The target was a pentapeptide repeat-containing protein from Staphylococcus, or possibly one domain of it: MKIQQPKISANLELKKLEEIFQDEDDIVEVAKIENANLSNKVLQRFVVYGSYIKDCDFSNSDLGRADFTDVIFENCDFSNAKMDHGSIHRVTFKNCRMTGTLFNYMRFGNIIFDEVKADFISVVDSK

The starting binder was an antibody Fv: VH: EVQLVESGGGLVKPGGSLKLSCTASGFTFSKAHMSWVRQTPEKRLEWVAFINNKGNEKYYPDTVKGRFTISRDNAENTLYLQMSSLKSEDTAIYYCARRQRGALAYWGLGTTLTVSS VL: DIQMTQSPSSLSASLGGRVTITCKASQDVGFRVAWYQHKPGKGPRLLIHYADELQPGIPSRFSGSGSGRDYSFSISNLEPEDVATYYCLQLSLYKSFGAGTKLELK

In silico complex, binder last:
């Protein structure tokens, strides 16, 4: 069985999270996001689809019921982030810090960890 | 109270054009992402257009791409669907819908387009 | 593009009974599925969001479950007002509905 890669469009618009969060929907989709600081934020049901997320800080955040599908996270900090009851499908974490990240009651599929810095089990494949 | 009121439906010959309108009230229209969805005579629901709150991102399924154009006027709280090169398969009830957290949470009552010789 | 295969196409069930409708996605959609009730002369009504979240004002006899590719929607203790057509919807930017399930009481 092969690990499926994130399905991301070749043409992504660079967007700012603060502008997205002013929208009614708060969904990151078909976007490139860079240099966002979301440390210590409560981001219940944070949704990211088909996107490339680089150099973002999610440390100590509450990402309960997050839905990440077809995402590449590069150089992101998830230290002590809580991701309980979430869903992660076809996601790559590249050069990310994940020390103390909590993954309780998750649904996982097709996750790749590349150069992850943390005391964290690096292989989860439930399919 | 969220209200979405569609208008502009009617009878059009194949190859013709028609523009639908949807007037919105009870929410901040300029912050909302909007869609058009149609119900065919066979009772199938088909999404046909999406526009973001700013009006600068628009998406269509292949079945209508190139023939339908969604647009909005945030000053008038109005959503539009310009339809051209109409086919008999475009016969449907057309609904205006407001997206909320990814779902189509609020819908109008629809306006009927009939494309017939 | 994501296809939603909904079954059955129609149902007949007794008052007070229970029915289950399923949708299968052509690819993994996480839990991004919603369920709608549609009656003639009205716009569709959102019942369930994110596979299992009951919308405000919707009776608890409606329920949903599932993740990935496989989703179920159930109505227990069927009432006359439940006569309608029900649709699943996957919630990506390029939205697609199931073909619908017409529910009748007998």
């Amino acid at each position: 069985m092969k690990i499926q890669q994130p399905k991301i469009s070749a043409n992504l618009e660079l967007k700012k999270l603060e502008e997205i969060f002013q929208d009614e929907d708060d969904i990151v989709e078909v976007a490139k996001i860079e240099n966002a600081n979301l440390s210590n934020k409560v981001l219940q049901r944070f949704v990211v689809y088909g996107s490339y997320i680089k150099d973002c800080d999610f440390s100590n955040s509450d990402l309960g019921r997050a839905d990440f599908t077809d995402v590449i996270f590069e150089n992101c900090d998830f230290s002590n982030a809580k991701m309980d009851h979430g869903s992660i499908h076809r996601v790559t974490f590249k050069n990310c810090r994940m020390t103390g990240t909590l993954f309780n009651y998750m649904r996982f599929g097709n996750i790749i960890f590349d150069e992850v810095k943390a005391d964290f089990i690096s292989v989860v494949d439930s399919k | 109270e969220v209200q979405l009121v569609e208008s502009g439906g009617g009878l059009v010959k194949p190859g013709g054009s028609l523009k639908l309108s949807c007037t919105a009230s009870g929410f901040t229209f300029s912050k909302a992402h909007m869609s058009w969805v149609r119900q065919t005579p066979e009772k199938r629901l088909e999404w046909v257009a999406f526009i973001n709150n700013k009006g600068n991102e628009k998406y269509y399924p292949d079945t209508v791409k190139g023939r339908f154009t969604i647009s909005r006027d945030n000053a008038e709280n109005t959503l539009y669907l310009q339809m051209s090169s109409l086919k008999s398969e475009d016969t449907a009830i057309y609904y205006c819908a407001r997206r909320q957290r990814g779902a189509l949470a609020y819908w109008g009552l629809g306006t009927t387009l009939t494309v017939s010789s | 593009d994501i296809q939603m295969t909904q079954s059955p196409s129609s149902l007949s069930a007794s008052l007070g009974g229970r029915v289950t409708i399923t949708c299968k996605a052509s690819q993994d959609v996480g839990f991004r599925v919603a369920w709608y009730q549609h009656k003639p002369g009205k716009g569709p009504r959102l019942l369930i969001h994110y596979a299992d979240e009951l919308q405000p004002g919707i009776p608890s006899r409606f329920s949903g479950s599932g993740s990935g590719r496989d989703y179920s929607f159930s109505i227990s203790n069927l009432e006359p007002e439940d006569v309608a057509t029900y649709y699943c919807l996957q919630l990506s930017l390029y939205k697609s509905f199931g073909a619908g399930t017409k529910l009748e009481l007998k």

The site spanned an acidic loop, Asp23 to Glu29, and a surface of strands and loops bearing Val47, Tyr49 and Asp67 along with the basic Arg45 and Arg65. VH met the acidic loop mainly through CDR-H3, while VL covered the strands through CDR-L1 and CDR-L2. Binder residues are marked VH or VL and numbered sequentially along each chain; unmarked residues are the target's. All structures and binding outcomes here were predicted by computer, and none was measured.

The first variant combined VH E57R with VL F31L and Q55A, and was predicted to leave binding about unchanged. Reversing the charge at VH position 57 turned a repulsion from Glu13 into a salt bridge but gave up the bridge to Lys15, plausibly an even trade. VL Leu31 kept the contact with Ser87 and added packing and a backbone hydrogen bond to Asp67, while VL position 55 made no lasting contact in either form. The starting design was retained.

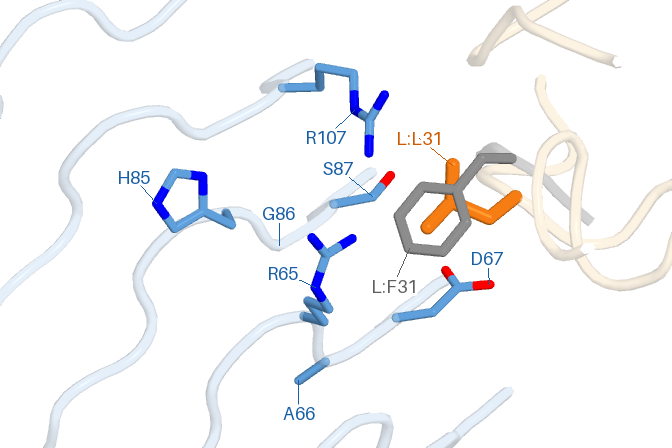
VL F31L near Asp67 and Ser87, with the old side chain in gray, the new one in orange and target residues in blue. Here and below, any dashes link polar atoms that lie close in one sampled model; the text follows the consensus of the predictions, so the two can differ.

VH R99L with VL G30T was predicted to impair binding severely. VH Arg99 had formed salt bridges with Asp25 and Glu29, which leucine cannot do, and VL Gly30 had lain at the edge of Ser87 and His89. The variant could not be placed reliably on the target, so lost charge pairing and crowding were only possible explanations.

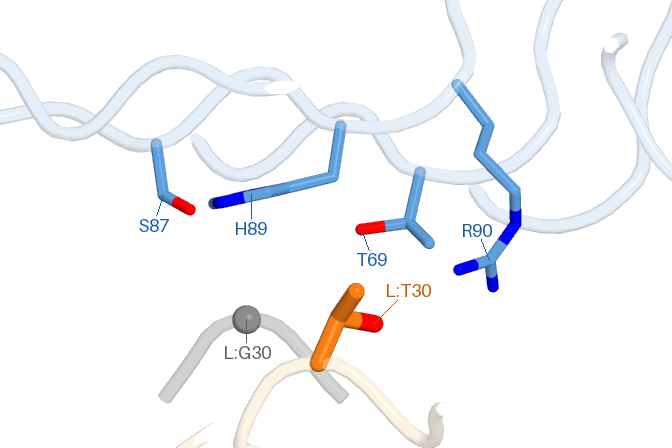
VL G30T beside Thr69, Ser87, His89 and Arg90.

A large predicted impairment also followed VH R99K and R101Y with VL F31N. Lysine kept the charge of VH Arg99 but not its broad, hydrogen-bonding guanidinium group. Tyrosine removed a positive charge beside the acidic loop, and asparagine replaced the ring that had rested on Ser87. With no dependable model of the complex, the damage could not be assigned to any one edit.

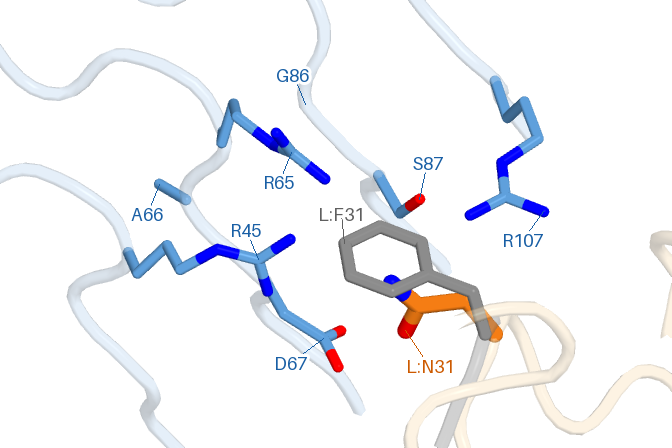
VL F31N among Arg65, Asp67, Gly86 and Ser87.

Together, VL E53D and S92N were predicted to improve binding. The shorter VL Asp53 preserved the salt bridge to Arg45, and VL Asn92 lay against Tyr49, where serine had made no stable contact. Elsewhere, VH Arg101 gained a salt bridge to Asp26 and a hydrogen bond to the Arg45 backbone, and VL Phe31 reached Arg65. The benefit may therefore have been spread across the interface. Both edits were carried forward.

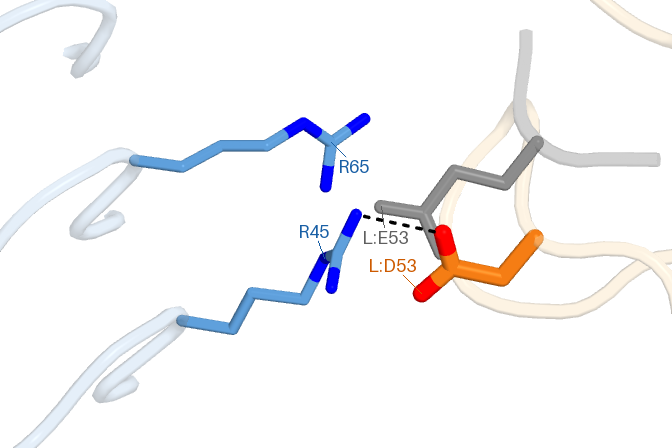
VL E53D with Arg45 and Arg65.

On that background, VL D28G and N92D improved predicted binding again. VL Asp28 had touched His89 and paired with Arg107, whereas glycine only grazed Thr69 and Arg90. VL Asp92 stayed against Tyr49, VL Arg32 gained contact with Val47, and VL Tyr50 lost a backbone hydrogen bond with Arg65. These contacts did not readily explain the gain, but the variant became the best design so far.

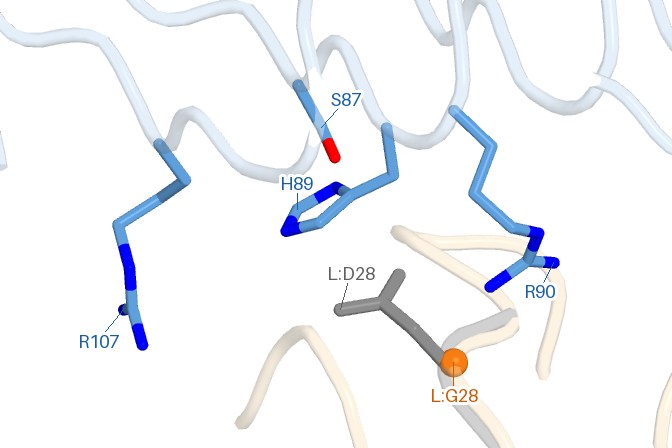
VL D28G near His89, Arg90 and Arg107.

The pairing of VL V29I and D52P was predicted to impair binding. VL position 29 remained marginal to the interface, but proline abolished the salt bridge from VL Asp52 to Arg65, and VL Phe31 also lost contact with that arginine. VL Arg32 packed against Thr69 in place of Val47 and Asp67. Depriving Arg65 of its acidic partner was a likely cost, and neither edit was kept.

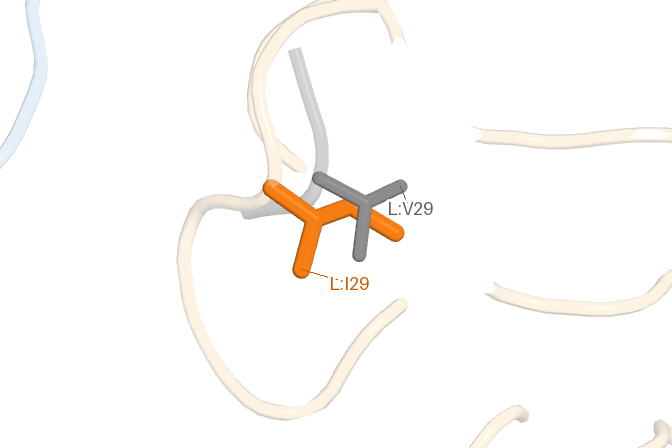
VL V29I, with no target residue near enough to be drawn.

With VL G30K and R32K, predicted binding was greatly impaired. VL Arg32 had stretched across Val47 and Tyr49, forming a salt bridge with Asp67 and a hydrogen bond with Thr69. Lysine may have reproduced this poorly, and a long, charged side chain may not have fitted in place of VL Gly30. No trustworthy bound arrangement emerged to test either idea.

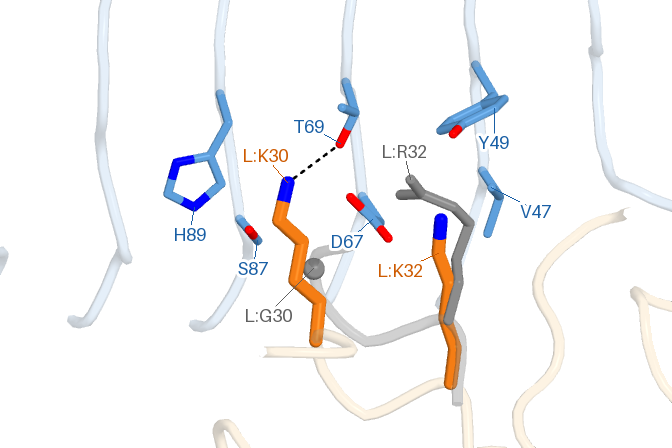
VL R32K and G30K with Val47, Tyr49, Asp67, Thr69 and Ser87.

The variant bearing VH E57N, R99N and G102N was predicted to impair binding sharply, and its position on the target was uncertain. Neutral asparagines could not replace the salt bridges from VH Glu57 to Lys15 or from VH Arg99 to Asp25 and Glu29. Adding a side chain at VH Gly102 may also have disturbed its backbone hydrogen bond to Asp25.

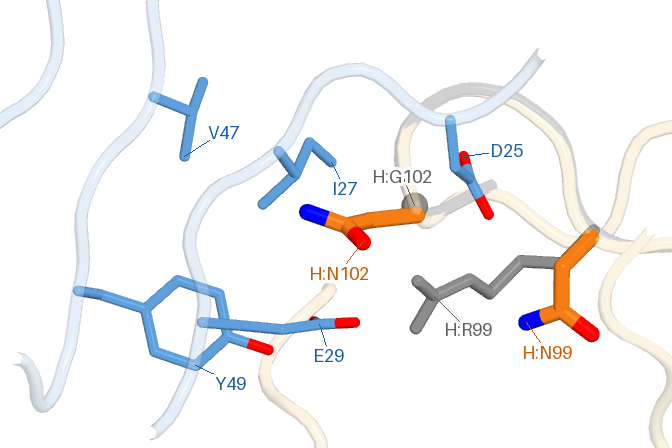
VH G102N and R99N, laid onto the earlier design's pose, near Asp25, Ile27 and Glu29.

Predicted binding improved with VH Q100I and A105R plus VL G28A. VH Ile100 packed against Glu24, which glutamine had only brushed, while VH position 105 remained without a persistent contact. VL Ala28 rested on His89 and hydrogen-bonded through its backbone to Arg90. In addition, VH His33 packed against Asp23, and VH Arg101 gained contact with Ile27 and a hydrogen bond to the Asp26 backbone. A closer fit by both chains probably contributed, and all three edits entered the best design so far.

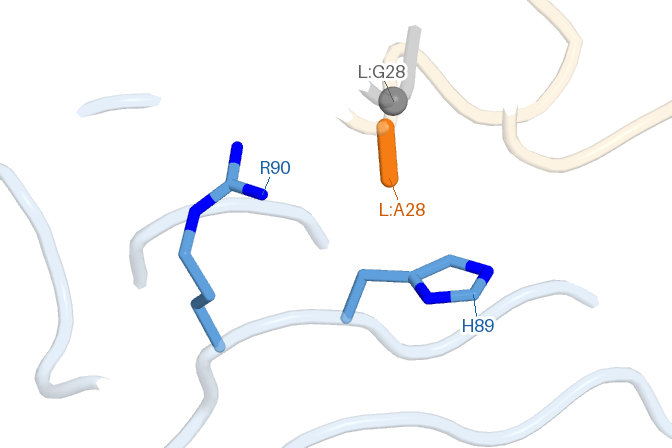
VL G28A beside His89 and Arg90.

VL R32K with L93Y was predicted to impair binding. VL Lys32 kept the salt bridge to Asp67, the hydrogen bond to Thr69 and the contact with Tyr49, but no longer packed against Val47 or Asp67. VL Tyr93 exchanged leucine's contact with Glu29 for Val30 and Tyr49, and VL Tyr50 lost its hydrogen bond to the Asp67 backbone. Arginine's flat shape may thus have mattered alongside its charge, although the edits were not separated.

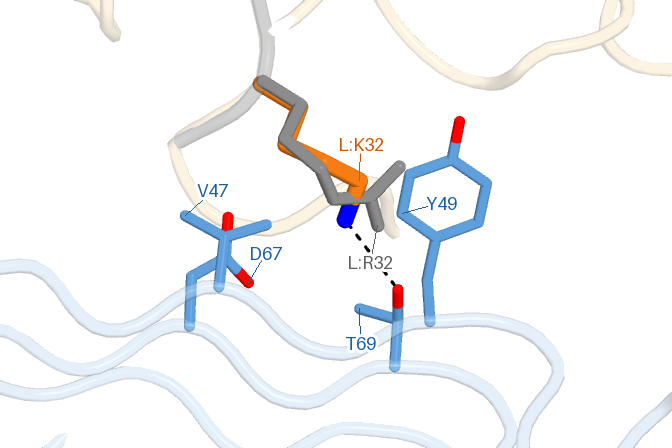
VL R32K among Val47, Tyr49, Asp67 and Thr69.

Introducing VH H33Y and VL R32Y impaired predicted binding heavily. VH Tyr33 reproduced histidine's contacts with Asp23 and Asp25. VL Tyr32 lay against Ile27, Val47 and Tyr49 and made a backbone hydrogen bond to Asp67, but the salt bridge to Asp67 and the hydrogen bond to Thr69 were gone. VL Tyr50 also lost its hold on Arg65. Aromatic packing apparently could not substitute for arginine's polar contacts.

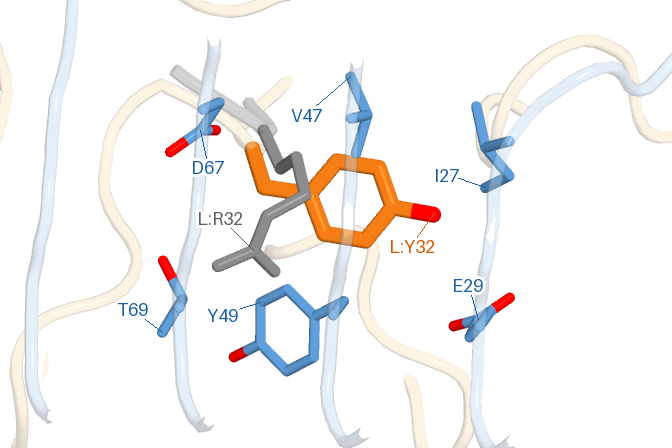
VL R32Y with Ile27, Val47, Tyr49, Asp67 and Thr69.

VH K31P, combined with VL A28T and L93P, was predicted to impair binding. VH position 31 stayed peripheral. VL Thr28 still touched His89 but lost the backbone hydrogen bond to Arg90. VL Pro93 packed against Glu29 and Tyr49 but lost the backbone hydrogen bond to Tyr49, consistent with proline's lack of an amide hydrogen. These losses, along with VL Arg32 slipping off Val47 and Tyr49, could account for the decline.

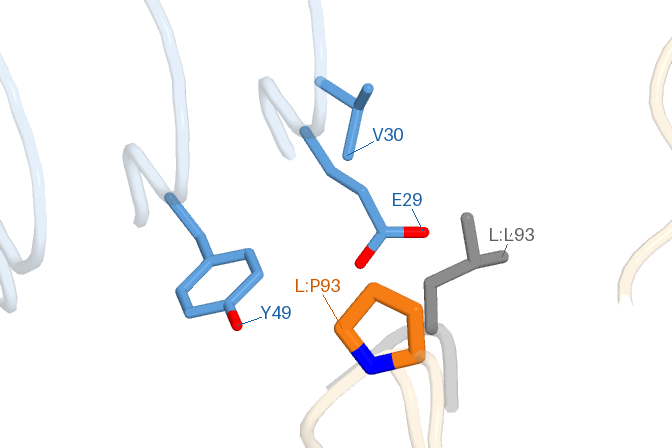
VL L93P near Glu29, Val30 and Tyr49.

Little change in binding was predicted for VH A32V with VL L93R. VH Val32, like alanine, scarcely reached Glu24. VL Arg93 kept the backbone hydrogen bond to Tyr49, touched Val30 and formed a salt bridge with Glu29, but it also approached the positive Lys15. Attraction and repulsion may have cancelled, and the best design so far stood.

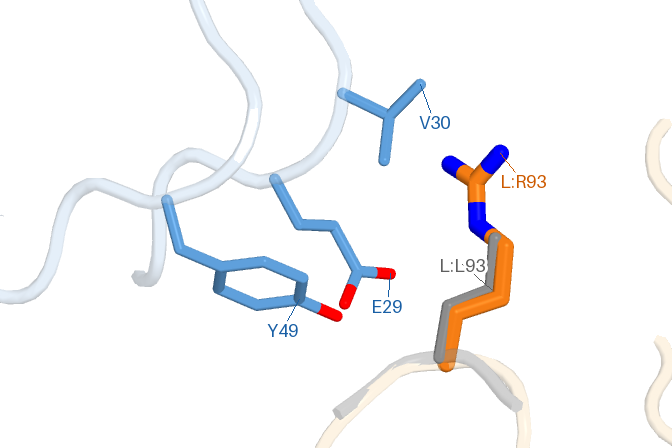
VL L93R beside Glu29, Val30 and Tyr49.

VL F31V and L93K were predicted to impair binding substantially. VL Val31 touched Asp67 and kept its backbone hydrogen bond there, but lost the ring's contacts with Arg65, Gly86 and Ser87. VL Lys93 held the backbone bond to Tyr49 without packing against Glu29. VL Tyr50 disengaged from Arg65 and VL Arg32 from Val47. A new salt bridge from VL Asp53 to Arg65 seemingly could not offset so much lost packing.

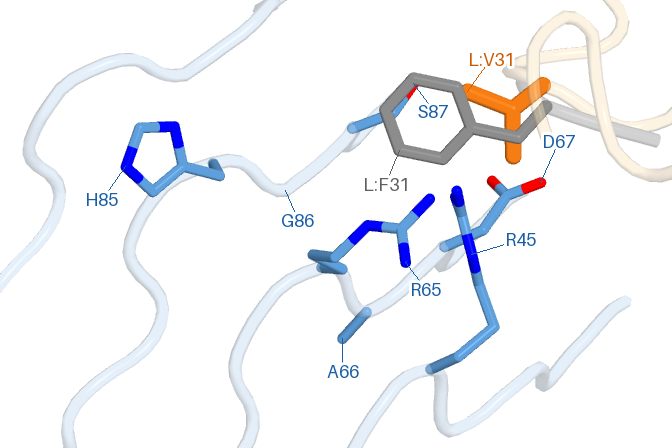
VL F31V among Arg65, Asp67, Gly86 and Ser87.

The best design overall carried VH Q100I and A105R with VL D28A, E53D and S92D. It was predicted to bind far better than the start, and its interface was modelled with confidence.

Its sequence was: VH: EVQLVESGGGLVKPGGSLKLSCTASGFTFSKAHMSWVRQTPEKRLEWVAFINNKGNEKYYPDTVKGRFTISRDNAENTLYLQMSSLKSEDTAIYYCARRIRGALRYWGLGTTLTVSS VL: DIQMTQSPSSLSASLGGRVTITCKASQAVGFRVAWYQHKPGKGPRLLIHYADDLQPGIPSRFSGSGSGRDYSFSISNLEPEDVATYYCLQLDLYKSFGAGTKLELK

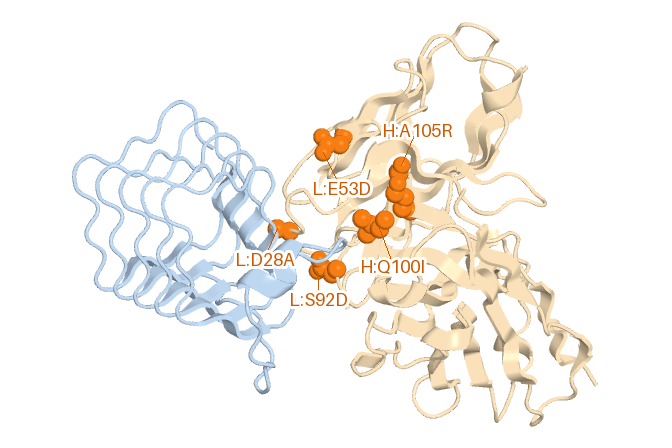
The final complex, with the target in pale blue, the binder in pale orange and side chains that differ from the start as orange spheres.

The predictions favored a binder that matched each charged region of this target. At the acidic loop, that meant arginines at VH positions 98, 99 and 101, pairing with Glu24, Asp25, Asp26 and Glu29, supported by VH His33, VH Ile100 and the backbone of VH Gly102. At Arg65 and Arg45, it meant aspartates at VL positions 52 and 53, with VL Tyr50 lying against both arginines. Across the strands, the models preferred VL Arg32, which combined packing with a salt bridge to Asp67, and a sizeable hydrophobic residue such as phenylalanine or leucine at VL position 31. A small residue at VL position 28, contact with Tyr49 from VL position 92 and a free backbone amide at VL position 93 completed the pattern.

Because edits always came in groups, the cautions remained inferences. Every variant that replaced VH Arg99, VL Arg32 or VL Gly30 was predicted to bind less well, even when lysine preserved an arginine's charge. The predictions also disfavored prolines at contacting loop positions and valine or asparagine in place of VL Phe31, and they showed no clear reward for a new salt bridge that sacrificed another or brought like charges together.